# Design review of a minibinder against ribosomal protein uL23

The target was uL23, a protein of the large ribosomal subunit, from Planctomycetota. Its site combined a largely hydrophobic patch, formed by an early strand, neighboring helices and the C-terminal tail, with a charged flank rich in arginine.

Target sequence, possibly one domain of the protein: MEPTHVIKMPIVTEKVTAAGDSNQYAFHVDQRATKTDVKKAVEAIYGVKVVDVRTQVRRERDRTYKHGKVQGKTWKRAMVRVAAGQKIELF

Starting binder, 69 residues: SEDDEFSEEELAAMMEMADRALAKINRLIAEIKAAGGDSPAARKELKRLRQLRDMYEYRQEYVRERLAQ

The binder had an acidic N-terminal loop and two helices. Helix 2 made most of the initial contacts, running from target I45 and Y46 across M9 and P10 to H28 and E60. Helix 1 touched target F91, and the loop formed salt bridges with target R58 and R61. Every structure and binding effect described here was predicted by computation, not measured. Each round made one or more replacements in the running best, initially the starting binder.

Round 1. Y62L was predicted to diminish binding sharply and was dropped. In helix 2, the tyrosine had rested against target M9 and H28 and hydrogen-bonded to target E60. The variant could not be placed reliably on the target. Leucine lacks both the ring and the hydroxyl, so this round did not separate their roles.

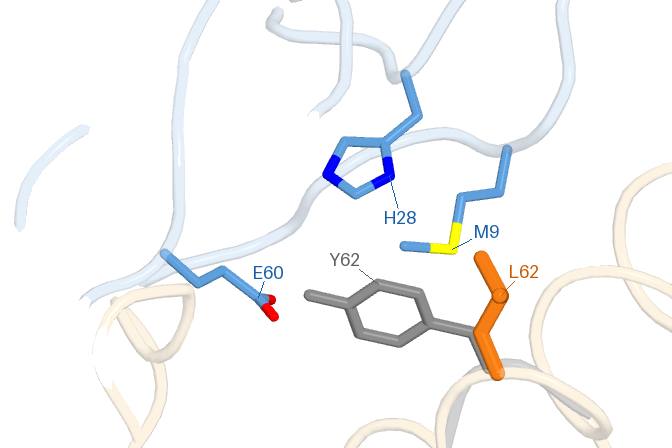
Y62L laid onto the earlier pose near target M9, H28 and E60, with the old side chain gray, the new one orange and target residues blue. The close-ups each come from a single predicted structure, whose polar contacts are dashed; the text follows the consensus of the predictions, so the two can differ.

Round 2. R59Q gave a better predicted binder, which became the running best. This helix 2 position kept its contact with target M9 but lost a hydrogen bond to the backbone of target P10. Elsewhere, binder M14 reached target M9 and binder K24 reached target F91. The smaller, neutral glutamine may have let both helices settle more comfortably.

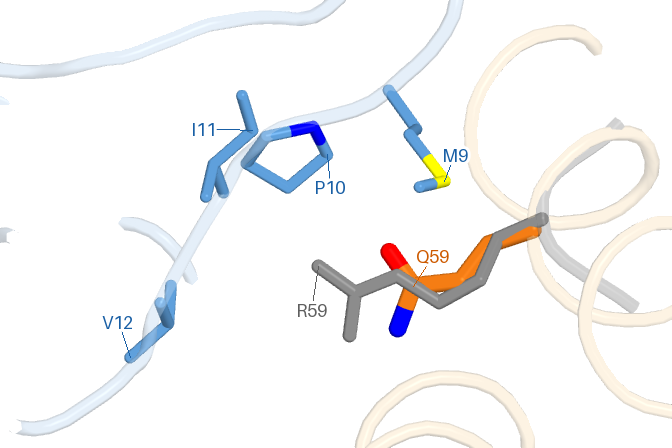
R59Q beside target M9, P10, I11 and V12.

Round 3. Q59Y made a poorer predicted binder, so glutamine stayed. Tyrosine touched target P10 as well as M9, but binder M14 lost target M9 and binder M17 lost target L90. The bulky ring seemed to gain its local contact at the expense of helix 1.

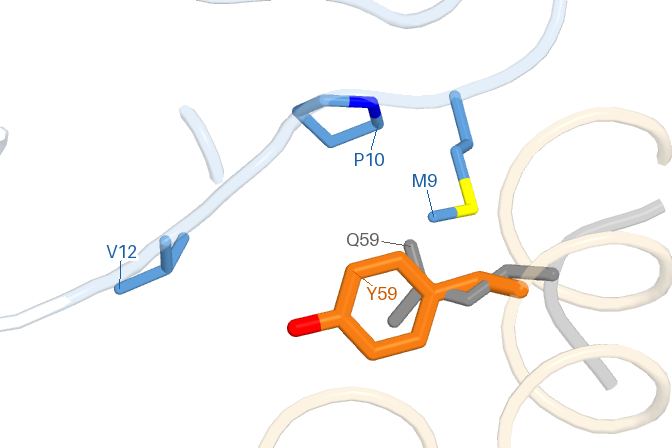
Q59Y with target M9, P10 and V12.

Round 4. D3E/E16A/Q59K left predicted binding about the same and was not adopted. Lysine stayed on target M9 and restored the hydrogen bond to the backbone of target P10. Loop position 3 lost a faint contact with target K15, while position 16 in helix 1 had no steady partner either way. Binder D4, M14 and Q69 stopped packing against target R58, M9 and Y65, respectively, so gains and losses may have canceled.

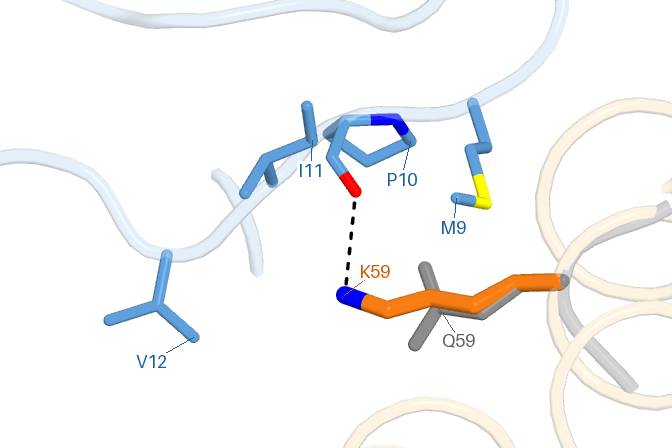
Q59K alongside target M9, P10, I11 and V12.

Round 5. With R48V, predicted binding was essentially unchanged, and arginine was retained. Valine still leaned on target I45 from helix 2, although it could not reproduce arginine's hydrogen bond to that residue's backbone. The bond apparently contributed little.

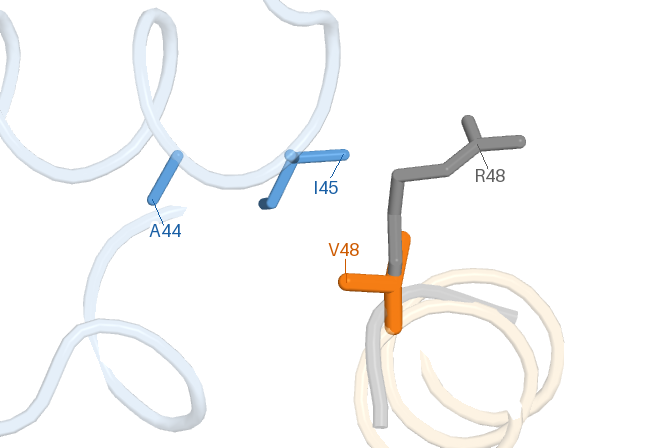
R48V next to target A44 and I45.

Round 6. M55L was predicted to diminish binding and was set aside. From the middle of helix 2, methionine had contacted target I7 and P10. Leucine met target I7 and K8 instead, and binder M17 lost target L90. A flexible, unbranched chain probably reached the proline more easily than a branched one of similar size.

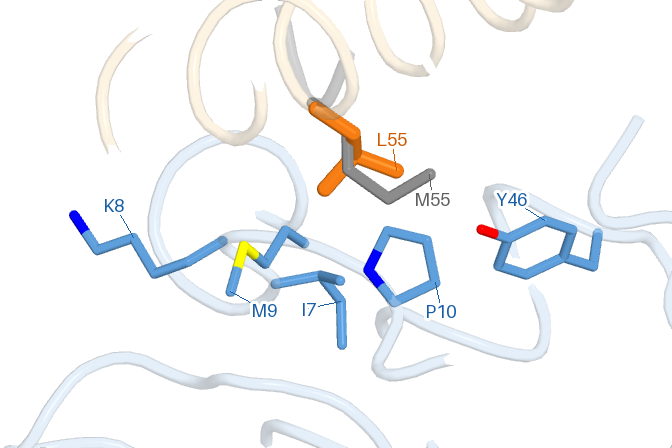
M55L among target I7, K8, M9, P10 and Y46.

Round 7. E5Q/L52A/E65L yielded a poorer predicted binder and was discarded. In the loop, glutamine still touched target R61 but lost the salt bridge and backbone hydrogen bond to it. In helix 2, alanine kept target F91 but gave up I45 and Y46, while E65L removed a salt bridge to target K73. Binder D4 also lost target R58, although binder L49 gained target F91. Either reduced charge pairing or thinner hydrophobic cover could have been responsible.

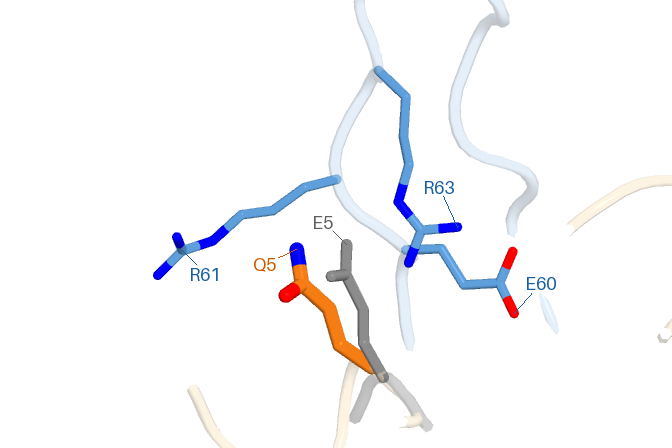
E5Q near target E60, R61 and R63.

Round 8. S1R/Y62V/Q69Y diminished predicted binding, and the running best stood. Position 1 had no steady contact before or after, and position 69, at the opposite end, stayed on target Y65. Valine reached target M9 but neither H28 nor E60. In the loop, binder D4 lost target R58, and binder E5 traded packing on target R61 for contact with target H28, close to the like charge of target E60. Loss of the ring at 62 was a plausible cause, though not an isolated one.

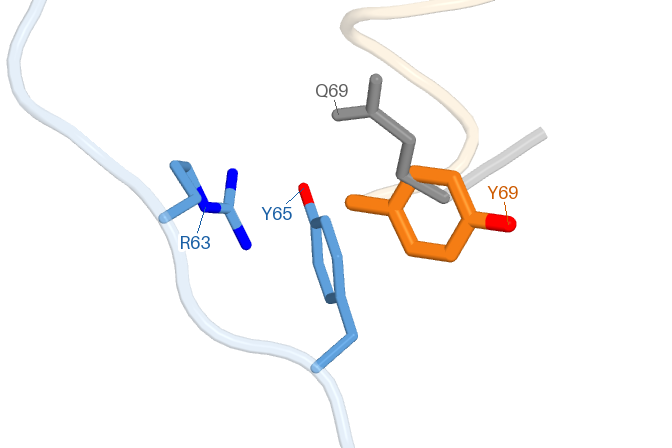
Q69Y beside target R63 and Y65.

Round 9. Q59D produced a far poorer predicted binder and was rejected. Glutamine had lain against target M9, whereas the variant had no dependable binding arrangement. A short, charged side chain may have been costly to shield from water beside that methionine and the neighboring backbone.

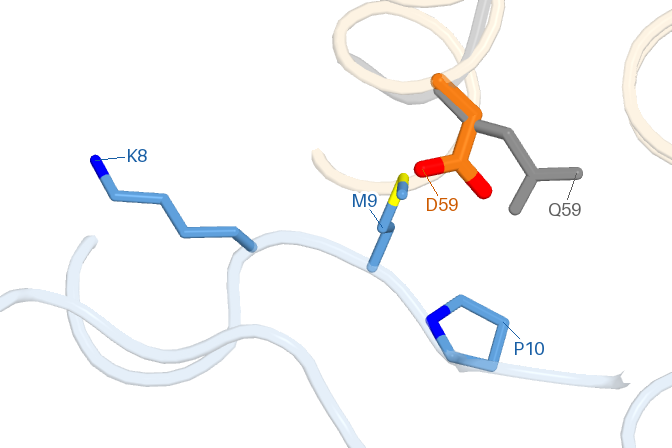
Q59D laid onto the earlier pose, with target K8, M9 and P10.

Round 10. E10R/Q51D/M55F was predicted to diminish binding greatly and went no further. Binder E10, in helix 1, had grazed target T13. In helix 2, Q51 had contacted target T4, and M55 target I7 and P10. The variant's placement was uncertain, so its contacts offered no explanation. Crowding by a rigid ring at 55 was one possibility, and the altered charges another.

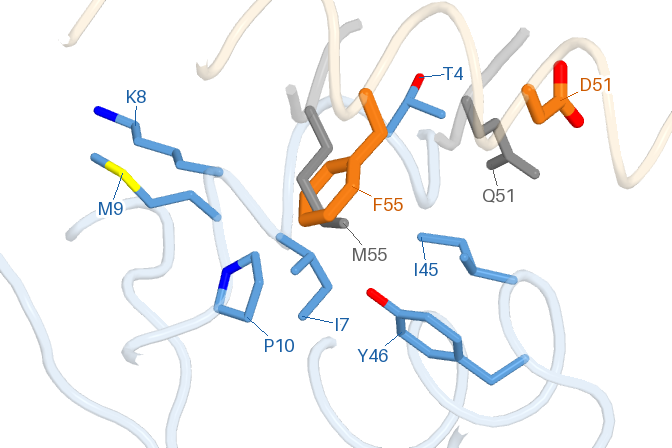
M55F and Q51D with target residues including T4, I7, P10 and I45.

Round 11. M14Y/Q51R/E65K gave a much poorer predicted binder and was not kept. The original residues had packed against target M9, packed against target T4 and paired with target K73, respectively. No trustworthy complex emerged. Lysine at 65 could have repelled its former partner, and the larger residues at 14 and 51 might not have fitted, but these effects could not be separated.

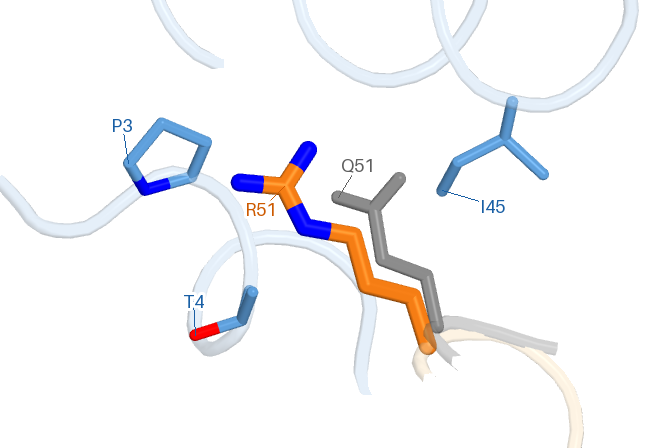
Q51R laid onto the earlier pose near target P3, T4 and I45.

Round 12. M14F strongly diminished predicted binding, so methionine remained in helix 1. Phenylalanine touched target P10 in addition to M9, but the binder shifted on the target. Binder F6 and L11 gained target M9, and binder M17 lost target V12 while gaining F91. In helix 2, R48 lost its packing on target I45, and M55 lost target I7. The ring appeared to push the binder into a less favorable position despite the new contacts.

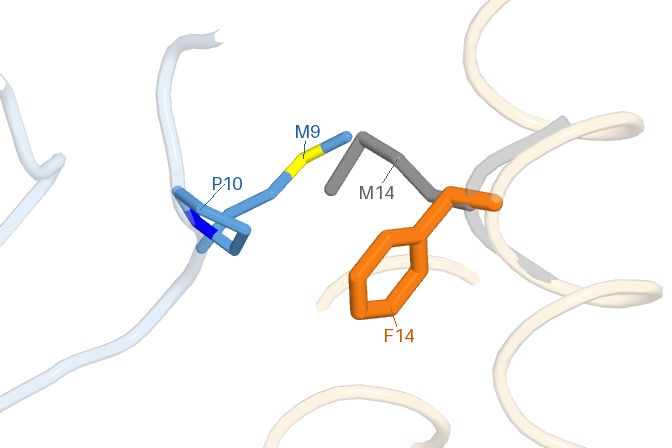
M14F at target M9 and P10, with the old binder laid onto the new pose.

Round 13. For I25M/M55F/Y62V, predicted binding was severely diminished, and the variant was dropped. Binder I25, in helix 1, had rested on target F91, while binder M55 and Y62 had covered target I7, P10, M9 and H28 between them. The new complex could not be modeled with confidence. M55F and Y62V had each appeared in a poorer predicted binder already, which made both suspect without establishing either as the cause.

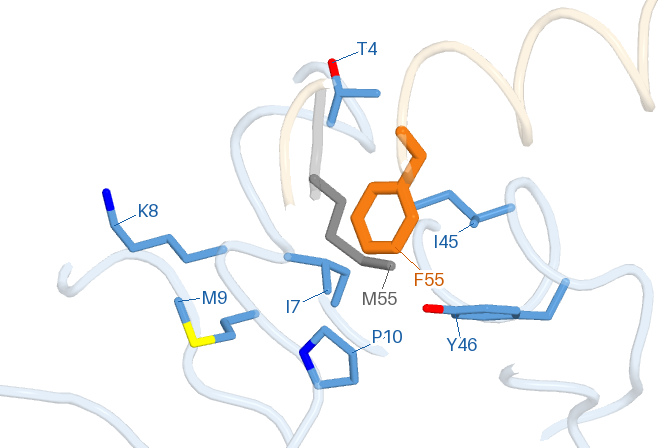
M55F amid target residues including I7, M9, P10 and Y46.

Round 14. E16A alone made no appreciable difference to predicted binding and was not carried forward. Neither side chain held a steady contact with the target, consistent with a helix 1 position outside the interface.

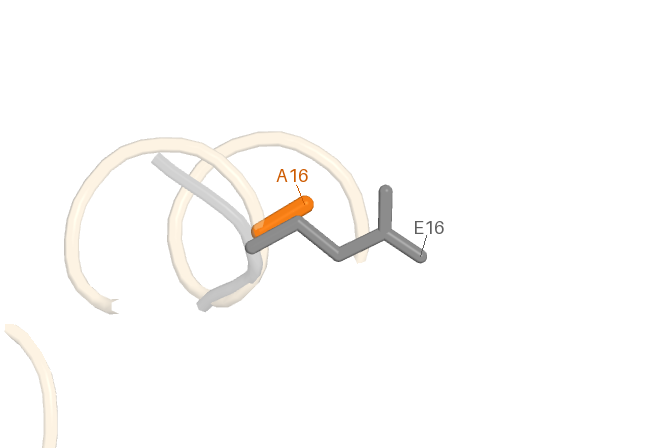
E16A, with no target residue close enough to be drawn.

Round 15. D54K was about level with the running best in predicted binding, and aspartate stayed. It had no stable target partner, and lysine only brushed target H5. This helix 2 position was probably too peripheral for a charge reversal to matter.

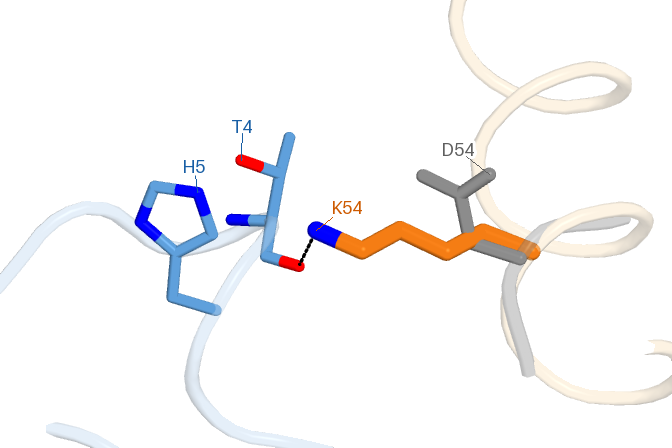
D54K near target T4 and H5.

Round 16. D3Y/D4E/Y62F was predicted to boost binding and became the running best. Where D3 had only skimmed target K15, tyrosine lay along target R59, E60 and R61. Position 4 left target R58 and W75 to pack against and hydrogen-bond with target H28, form a salt bridge with target R77 and pair its backbone with that of target R59. Phenylalanine at 62 kept target M9 and H28 and added W75, without the hydrogen bond to target E60. Binder E2 also gained a backbone hydrogen bond to target R59, and binder E10 settled on target T13, while binder M55 lost target I7. Strand-like anchoring of the loop may have helped, but no single replacement could be credited.

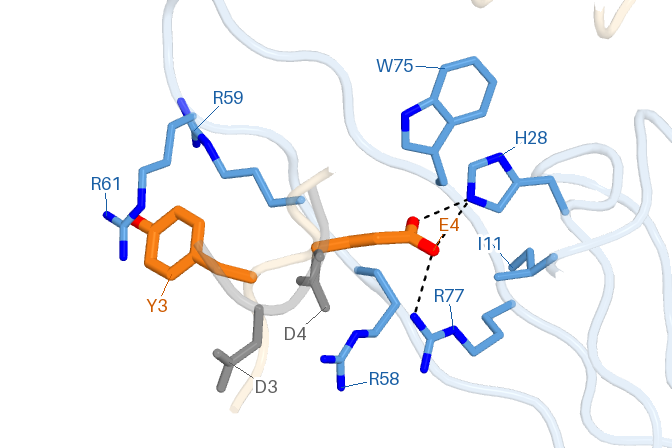
D4E and D3Y with target residues including H28, R59, R61 and R77.

Round 17. E9R left predicted binding much as it was and was not adopted. This helix 1 position, previously without a steady partner, formed a salt bridge with target E14, while binder E4 stopped packing against target H28. The bridge may have been offset by that loss, or been worth little in water.

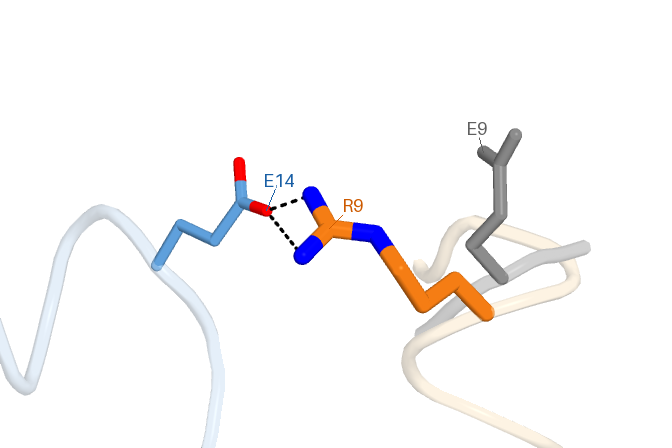
E9R beside target E14.

The best design overall came from round 16 and carried D3Y/D4E/R59Q/Y62F. It was a far better predicted binder than the starting design, with a confidently modeled interface.

Final binder: SEYEEFSEEELAAMMEMADRALAKINRLIAEIKAAGGDSPAARKELKRLRQLRDMYEYQQEFVRERLAQ

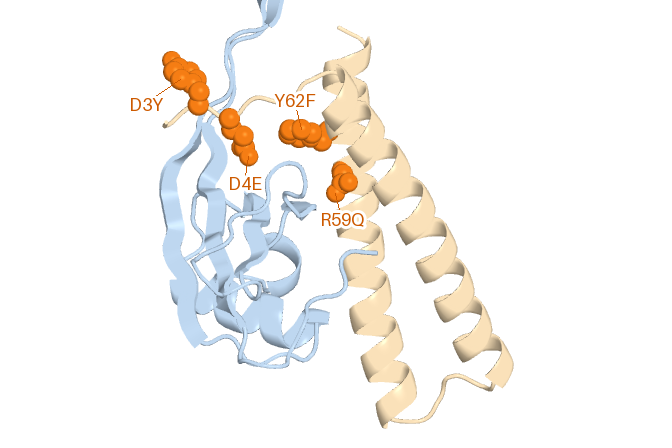
The whole final complex, with the target pale blue, the binder pale orange and side chains that differ from the start as orange spheres.

For this target, the predictions favored a close hydrophobic fit around target M9 and P10. Flexible methionines suited binder positions 14 and 55, and position 62 appeared to need an aromatic ring, though not its hydroxyl. At binder 59, glutamine was preferred to arginine, tyrosine and especially aspartate, while lysine was tolerated in combination. Binder L52 covered target I45, Y46 and F91, supported on the patch by binder M17, A21, I25, Y56 and Y58, although none of these was varied alone.

On the charged flank, the predictions favored an acidic loop with tyrosine at 3, glutamates at 4 and 5 facing target R77 and R61, and backbone pairing with target R59, all on the evidence of combined replacements. They disfavored rings at binder 14, leucine at 55 and leucine at 62. Phenylalanine at 55, valine at 62, alanine at 52, charges at 51 and loss of the acids at 5 and 65 occurred only in unfavorable combinations and warrant caution. The replacements tried at binder 9, 16, 48 and 54 made little predicted difference.